Student: Which surface does this binder cover?

Tutor: It lies across a loop and the adjoining helix of a four helix bundle protein from Verrucomicrobiota. The structures are models, and every effect on binding is a prediction drawn from them, with nothing measured.

Student: Here is the target: MSTVDLQELRVYQLAMRVGEDVWSLTVGWEWMTQQTVGLQWIRSADSIAVHISEGYGRGSAKENIKFCYDALGALSQTQTWLDKARARSLVLESAARELALKLDALRRQLDSYIESLDLNQSNTVRETSRDGSIHLLPLEEFFLPRTPAWNN

And here is the starting minibinder, 80 residues long: MTEKDRKSVEALAKRLKDPKKHQAQINKFKVKIQEHKDLQKRLKEEGLSPKKSEEYKESQEVLKVYQDMFKLFKELIAKQ

Computed backbone of the complex, before any changes:
């Protein structure tokens, strides 16, 4: 039986969408704005998914949780840059509101994901090495079906 | 559309003086508008309605705002 693919992890997918949203908001910015706000914002936004990916690849809940906290840090940075872009009128207000809602949802999903990983470790859920073809699997609620309903 | 929405569209139009960038921004509006139309279509096909689904209701509100912003944006760049 194959393991659940990272691309099916709901929190990862939402983090990937946040990174793409920030890219889309910033790609047409004037050079000086891009080199200040854009550079930092894109870096922090893309880092959320990267940290989740790194943690998922470690094969233990303890290691995974460490990177999930790094993802929470990157999320907070992304929110700060959103606030700055909003205050500086660099983004459409409605786009800022939609991204803020996604960031709130992502934080909630990430918090829940961490709690599930911690509970599984606390309940002595057996971890199997990768050569055993079994991963530590979070609760089903954190994964999409193999054919996600929102692959638009 | 809120006053903050209006000000953000005005700021965008002021920043985008190059006509080539106007078309790119028009396309971005069209994509976002279509995304919300598609979302609402999927929710309707699932048997949901704005009364039954906060996601559907919110999408309707956001779609209206984007349509208003798009109209304003087109008016503003036409005056340049």
């Amino acid at each position: 039986m194959s393991t659940v693919d990272l691309q099916e992890l709901r929190v990862y997918q939402l983090a990937m969408r946040v990174g793409e949203d920030v890219w889309s908001l910033t790609v047409g910015w004037e050079w000086m704005t891009q080199q200040t706000v854009g550079l930092q914002w894109i870096r922090s936004a893309d880092s959320i998914a990267v940290h989740i990916s790194e943690g998922y690849g470690r094969g233990s809940a303890k290691e995974n949780i460490k990177f999930c906290y790094d993802a929470l840090g990157a999320l907070s940075q992304t929110q700060t840059w959103l606030d700055k872009a909003r205050a500086r009128s660099l983004v459409l207000e409605s786009a800022a509101r939609e991204l803020a809602l996604k960031l709130d949802a992502l934080r909630r999903q990430l918090d829940s994901y961490i709690e599930s990983l911690d509970l599984n470790q606390s309940n002595t859920v057996r971890e199997t090495s990768r050569d055993g073809s079994i991963h530590l699997l979070p609760l089903e609620e954190f994964f999409l079906p193999r054919t996600p309903a929102w692959n638009n | 559309m809120t006053e903050k929405d209006r000000k953000s569209v005005e700021a965008l139009a002021k920043r985008l003086k190059d006509p080539k960038k106007h078309q790119a921004q028009i396309n971005k509006f069209k994509v976002k508008i279509q995304e919300h139309k598609d979302l609402q279509k999927r929710l309707k096909e699932e048997g949901l309605s704005p009364k039954k689904s906060e996601e559907y209701k919110e999408s309707q509100e956001v779609l209206k705002v984007y349509q208003d912003m798009f109209k304003l944006f087109k008016e503003l760049i036409a005056k340049q």

The first candidate changes binder Lys4 to Ala in helix 1, where the lysine rests against target Glu93. What happens?

Tutor: Binding is predicted to stay about the same. Alanine still touches Glu93, so the long, charged side chain seems dispensable. The parent sequence, meaning the best design so far, takes up a mutation only when it improves the prediction, so lysine stays.

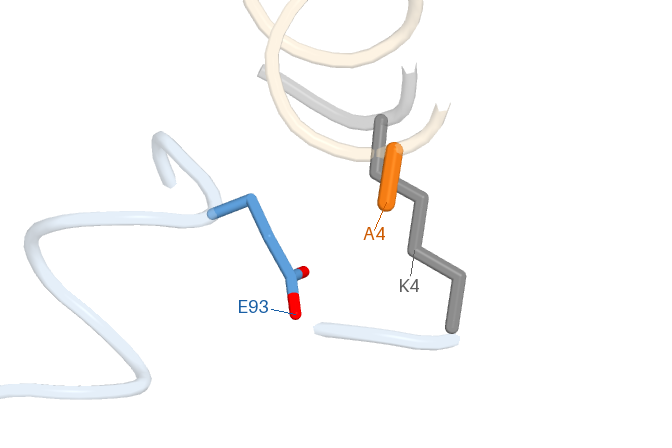
Binder Lys4 to Ala beside target Glu93, with the old side chain gray, the new one orange and target residues blue. Dashes in these pictures mark polar contacts in a single prediction; the text counts only contacts that most of the models share.

Student: What about Lys4 to Asn, at that same contact with target Glu93?

Tutor: That is predicted to weaken binding greatly, and the binder can no longer be placed reliably on the target. Since alanine is tolerated, losing lysine is an unlikely cause, and the contacts offer no other explanation.

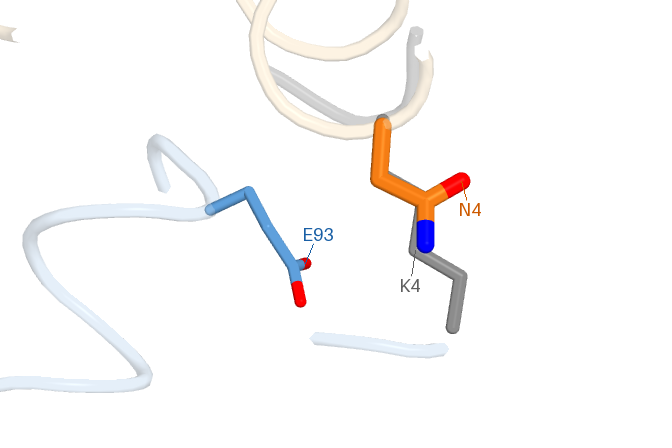
Binder Lys4 to Asn, with target Glu93.

Student: In binder helix 2, Phe29 lies against target Leu92. How does Phe29 to Val fare?

Tutor: It is predicted to weaken binding sharply, leaving no dependable model of the complex. Valine is hydrophobic too, but probably too short to cover the leucine as the ring does.

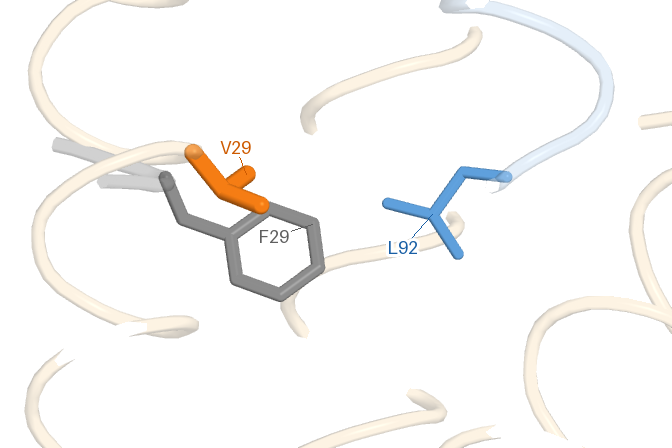
Binder Phe29 to Val, next to target Leu92.

Student: Binder Val65, in helix 3, only grazes target Ser94 and Arg97. What does Val65 to Ile do?

Tutor: Predicted binding hardly moves. Isoleucine brushes the same two residues just as lightly, so one extra carbon apparently fails to close the gap.

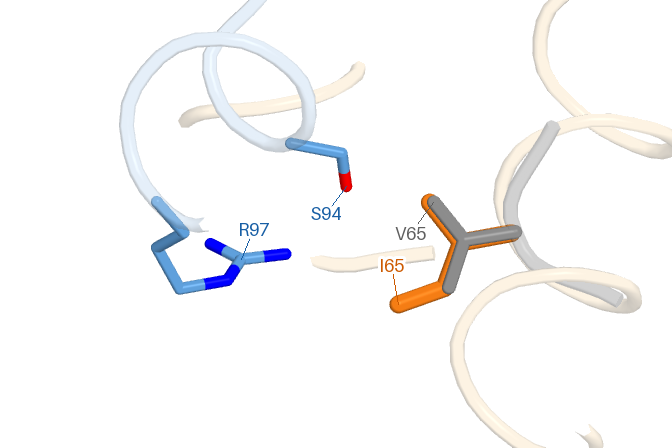
Binder Val65 to Ile, facing target Ser94 and Arg97.

Student: And Val65 to Trp, starting from the same faint contacts?

Tutor: This mutation is predicted to strengthen binding, and it enters the parent sequence. Tryptophan presses against target Ser94, Arg97 and Leu101. Its reach seems to outweigh losses elsewhere, including hydrogen bonds from binder Asp5 and Tyr66 to the target backbone and the contact of binder Leu12 with target Leu92.

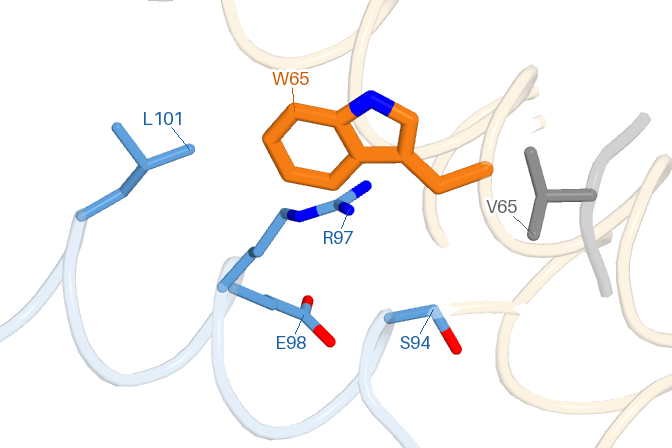
Binder Val65 to Trp, among target Ser94, Arg97, Glu98 and Leu101.

Student: Also in helix 3, binder Glu58 leans on target Leu101. What follows from Glu58 to Asp?

Tutor: The swap is predicted to weaken binding. Aspartate keeps the charge and still meets Leu101, while binder Val9 loses touch with target Leu92. Perhaps the shorter chain fits less comfortably, but the local contacts do not settle it.

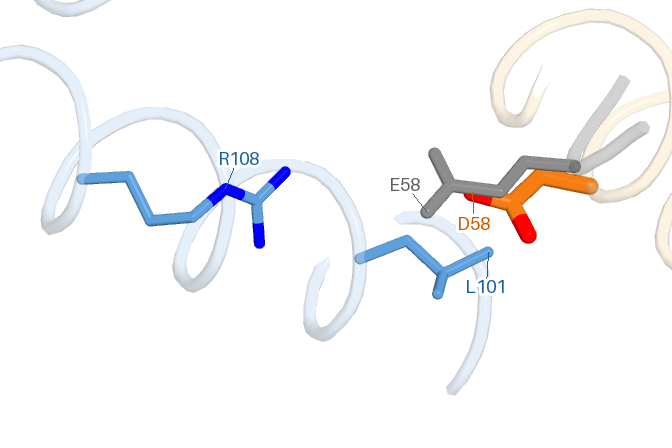
Binder Glu58 to Asp, with target Leu101 and Arg108.

Student: Binder Met69, on the same helix, touches target Leu92, Glu93 and Ser94. What about Met69 to Glu?

Tutor: Glutamate is predicted to strengthen binding and joins Trp65 in the parent sequence. It still lies against Leu92 and Ser94, and adds hydrogen bonds to both the backbone and side chain of Ser94. Binder Leu12 also regains target Leu92. The likely advantage is that glutamate's carbon stem preserves packing while its carboxylate satisfies polar groups that methionine serves poorly.

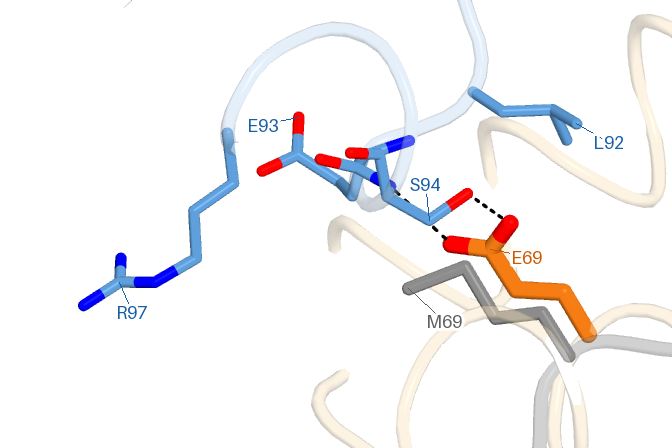
Binder Met69 to Glu, beside target Leu92, Glu93, Ser94 and Arg97.

Student: Leu39 in binder helix 2 contacts Pro148, near the end of the target chain. How does Leu39 to Ile compare?

Tutor: It is predicted to leave binding essentially unchanged. The binder shifts, and isoleucine has no lasting contact with the target, which suggests that the proline contributes little.

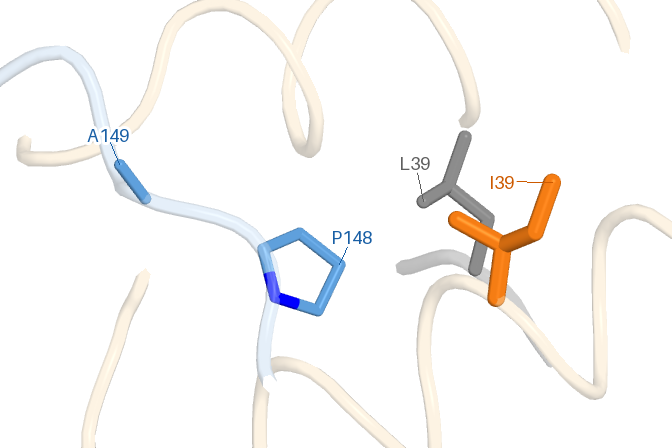
Binder Leu39 to Ile, with target Pro148 and Ala149.

Student: Back at the ring that covers target Leu92, what does binder Phe29 to Ile give?

Tutor: This candidate is predicted to weaken binding. Isoleucine does reach Leu92, but the binder sits differently and its Glu69 loses contact with that leucine. Together with valine, this suggests that a smaller, branched side chain is a poor substitute for the broad ring.

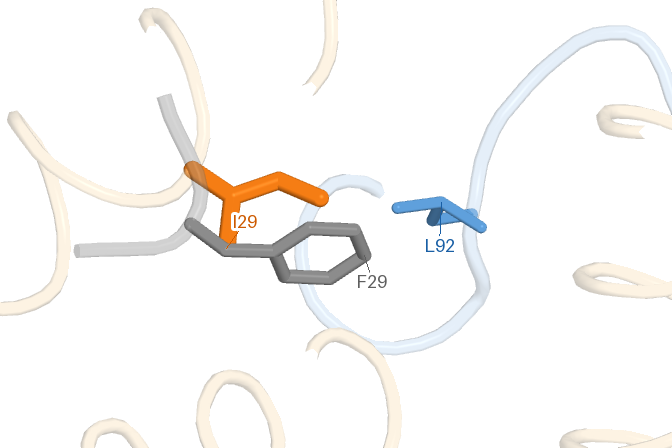
Binder Phe29 to Ile, against target Leu92.

Student: Binder Lys4 now touches target Arg86 as well as Glu93, bringing two positive charges close. What about Lys4 to Glu?

Tutor: No real change in binding is predicted. Glutamate touches Glu93 and drops the contact with Arg86. It may simply trade one like-charged neighbor for another.

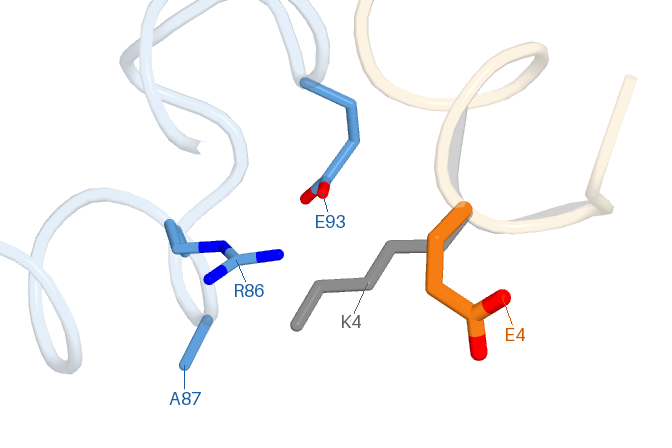
Binder Lys4 to Glu, near target Arg86, Ala87 and Glu93.

Student: Lys7, in binder helix 1, scarcely reaches target Ser89. What happens with Lys7 to Trp?

Tutor: Predicted binding stays level with the parent sequence. The tryptophan finds no consistent partner, so bulk seems to offer nothing at this edge of the interface.

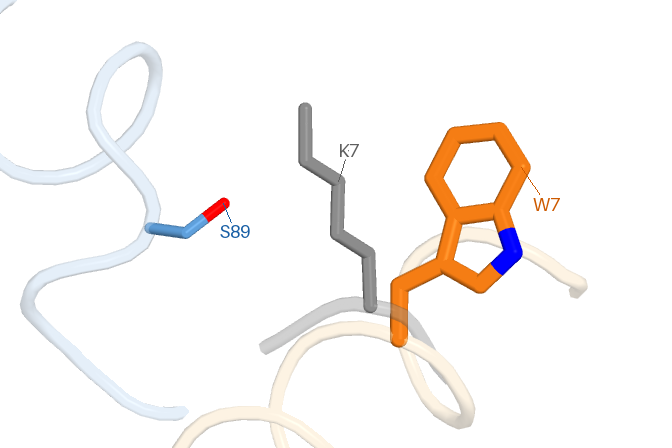
Binder Lys7 to Trp, with target Ser89.

Student: And binder Leu39 to Ala, where the leucine meets target Pro148?

Tutor: That is predicted to make little difference to binding. Alanine makes no stable contact, and binder Glu58 comes away from target Leu101. As with isoleucine, the proline contact looks expendable.

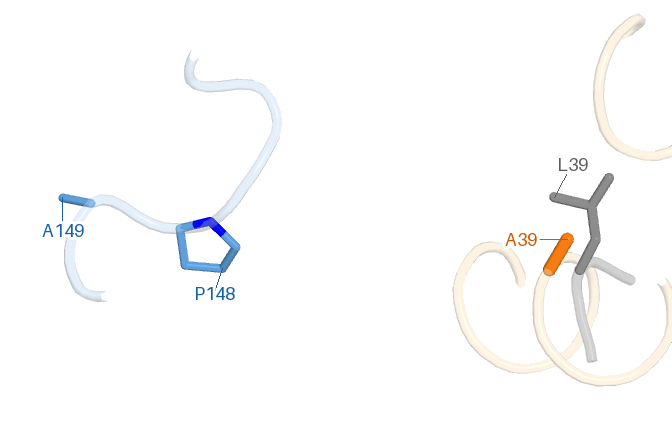
Binder Leu39 to Ala, with target Pro148 and Ala149.

Student: Binder Glu69 touches target Leu92 and hydrogen bonds to Ser94. How does Glu69 to Ile turn out?

Tutor: It is predicted to weaken binding severely, and no trustworthy bound arrangement emerges. Isoleucine's side chain cannot make those hydrogen bonds. Methionine lacks them too and still supports a complex, so isoleucine's shorter, branched shape probably adds to the cost.

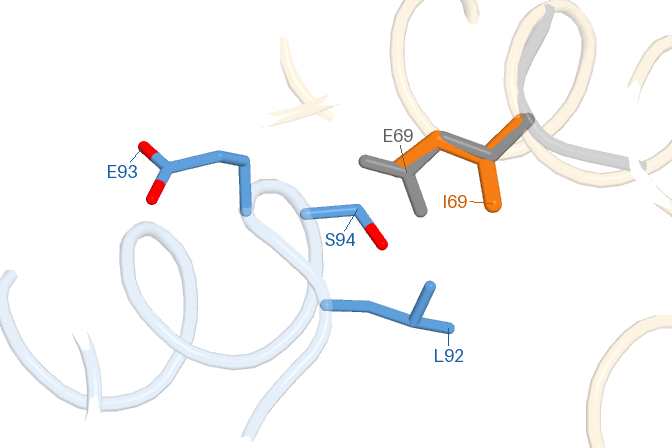
Binder Glu69 to Ile, laid onto the parent sequence's pose beside target Leu92, Glu93 and Ser94.

Student: Val62, in binder helix 3, sits against target Glu98. What does Val62 to Asn do?

Tutor: Asparagine is predicted to weaken binding, although it still touches Glu98. One possibility is that valine better suits the carbon stem of that glutamate. Asparagine is also a poor helix former, and it gains no hydrogen bond to the target here.

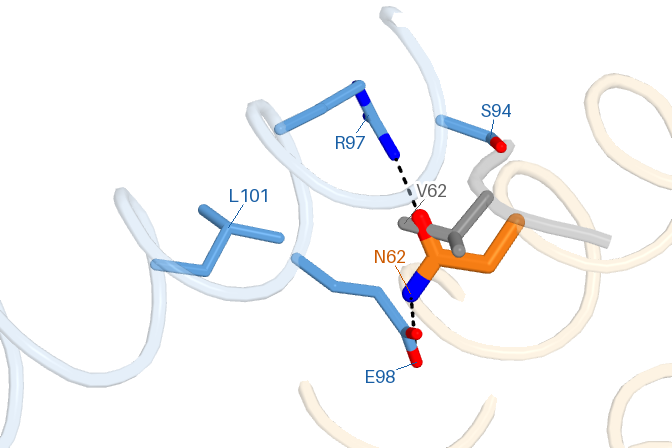
Binder Val62 to Asn, among target Ser94, Arg97, Glu98 and Leu101.

Student: In helix 1, binder Asp5 now rests on target Glu93. What about Asp5 to Ser?

Tutor: The mutation is predicted to strengthen binding, so the parent sequence now carries Ser5, Trp65 and Glu69. Serine keeps the Glu93 contact, and binder Tyr66 gains one with target Ala95. Aspartate's salt bridge to target Arg97 in the starting design is already absent, so removing a negative charge beside Glu93 plausibly eases repulsion at little cost.

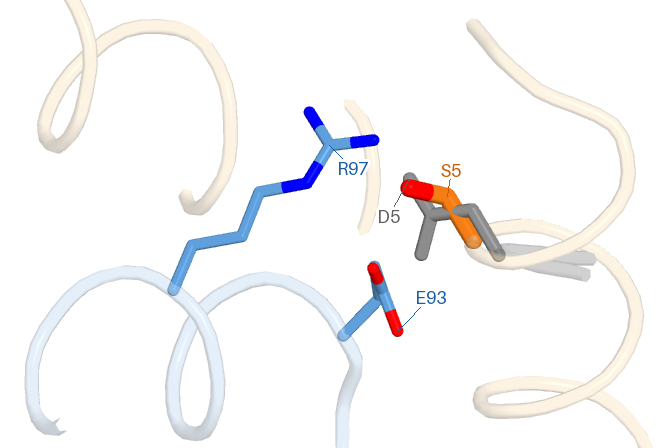
Binder Asp5 to Ser, near target Glu93 and Arg97.

Student: Tyr66, in binder helix 3, covers target Ser94, Ala95 and Glu98 and hydrogen bonds to that glutamate. How does Tyr66 to Phe fare?

Tutor: Binding is predicted to hold steady. Phenylalanine loses the hydrogen bond but covers the same residues, and binder Lys32 settles against target Glu98. The ring appears to matter more than the hydroxyl.

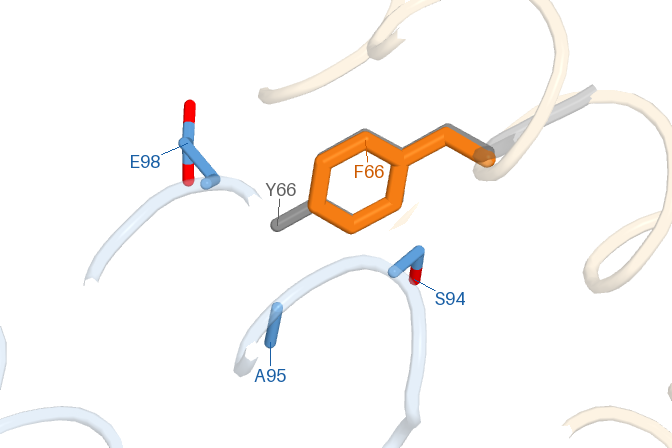
Binder Tyr66 to Phe, over target Ser94, Ala95 and Glu98.

Student: Binder Ser8, in helix 1, touches target Leu92 and Glu93 and hydrogen bonds to the Glu93 backbone. What comes of Ser8 to Met?

Tutor: The two come out about even in predicted binding. Methionine gives up the hydrogen bond and stretches along target Ser89, Val91 and Leu92. Binder Glu69 picks up a bond to the Glu93 backbone, while binder Arg15 loses its bond to the Ser89 backbone. These gains and losses may cancel.

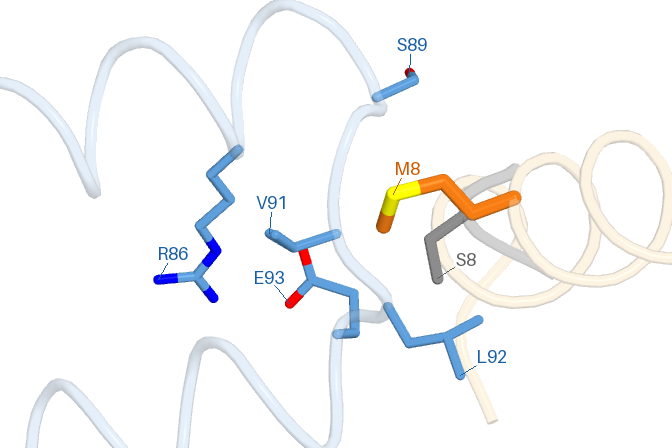
Binder Ser8 to Met, with target Arg86, Ser89, Val91, Leu92 and Glu93.

Student: Next door, binder Val9 also contacts target Leu92. What about Val9 to Tyr?

Tutor: It is predicted neither to strengthen nor to weaken binding appreciably. Tyrosine has no persistent target contact, and the binder moves. Its Ser5 and Ser8 lose contacts, while its Lys7, Glu10 and Ala11 meet target Glu93, Ser89 and Leu92, respectively. Helix 1 seems to compensate by presenting other residues.

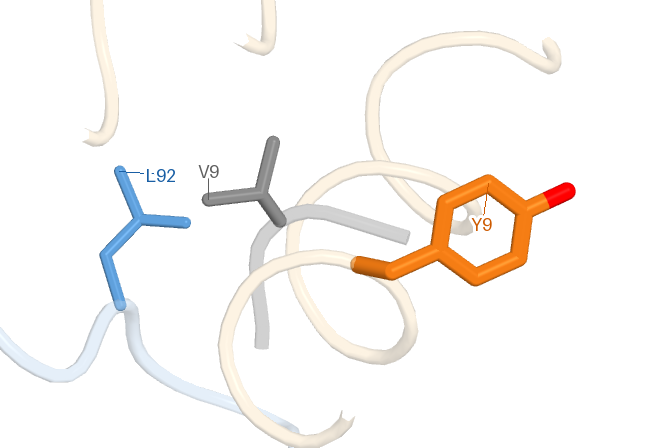
Binder Val9 to Tyr, with target Leu92.

Student: Binder Trp65 currently lies against target Ser94 and Arg97. What does Trp65 to Met do?

Tutor: Methionine is predicted to strengthen binding and replaces tryptophan in the parent sequence. It touches target Glu93 as well as Ser94 and Arg97. Binder Glu61 gains a salt bridge to target Arg97, and binder Lys32 packs against target Glu98, although binder Val9 and Tyr66 lose target Leu92 and Ala95, respectively. A long, flexible chain may supply the reach that valine and isoleucine lack while leaving Arg97 more room than tryptophan does.

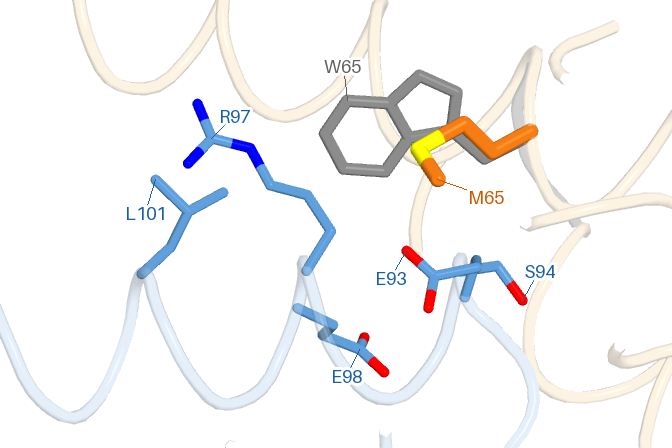
Binder Trp65 to Met, among target Glu93, Ser94, Arg97, Glu98 and Leu101.

Student: Which candidate ranks best overall?

Tutor: That one. Relative to the start it carries Asp5 to Ser, Val65 to Met and Met69 to Glu, which together are predicted to strengthen binding greatly, with a confidently modeled interface.

Its sequence is: MTEKSRKSVEALAKRLKDPKKHQAQINKFKVKIQEHKDLQKRLKEEGLSPKKSEEYKESQEVLKMYQDEFKLFKELIAKQ

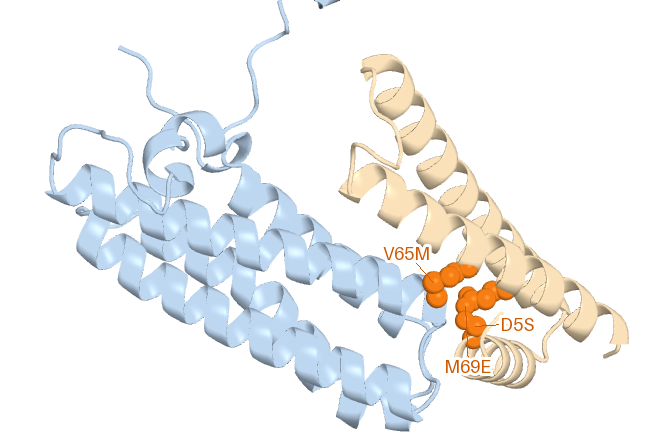
The whole final complex, with the target pale blue, the binder pale orange and the side chains that differ from the start as orange spheres.

Student: So what does this target want from a binder?

Tutor: The predictions favor a binder built around target Leu92, Glu93, Ser94, Arg97 and Glu98. On the binder, they favor phenylalanine at 29 to cover Leu92, glutamate at 69 to hydrogen bond with Ser94, flexible methionine at 65 to reach Ser94 and Arg97, and small, neutral serine at 5 beside Glu93. Valine at 62 and an aromatic ring at 66, with or without a hydroxyl, suit the surface around Glu98.

In the final model, binder Arg15 also holds the target loop, binder Lys32 and His36 bond to target Glu98, and binder Glu61 pairs with target Arg97, though no candidate tests those positions. Binder positions 7, 8, 9 and 39 tolerate the mutations tried.

The predictions argue against smaller, branched side chains at binder position 29, isoleucine at 69, shortening Glu58 to aspartate, and asparagine at 4 or 62.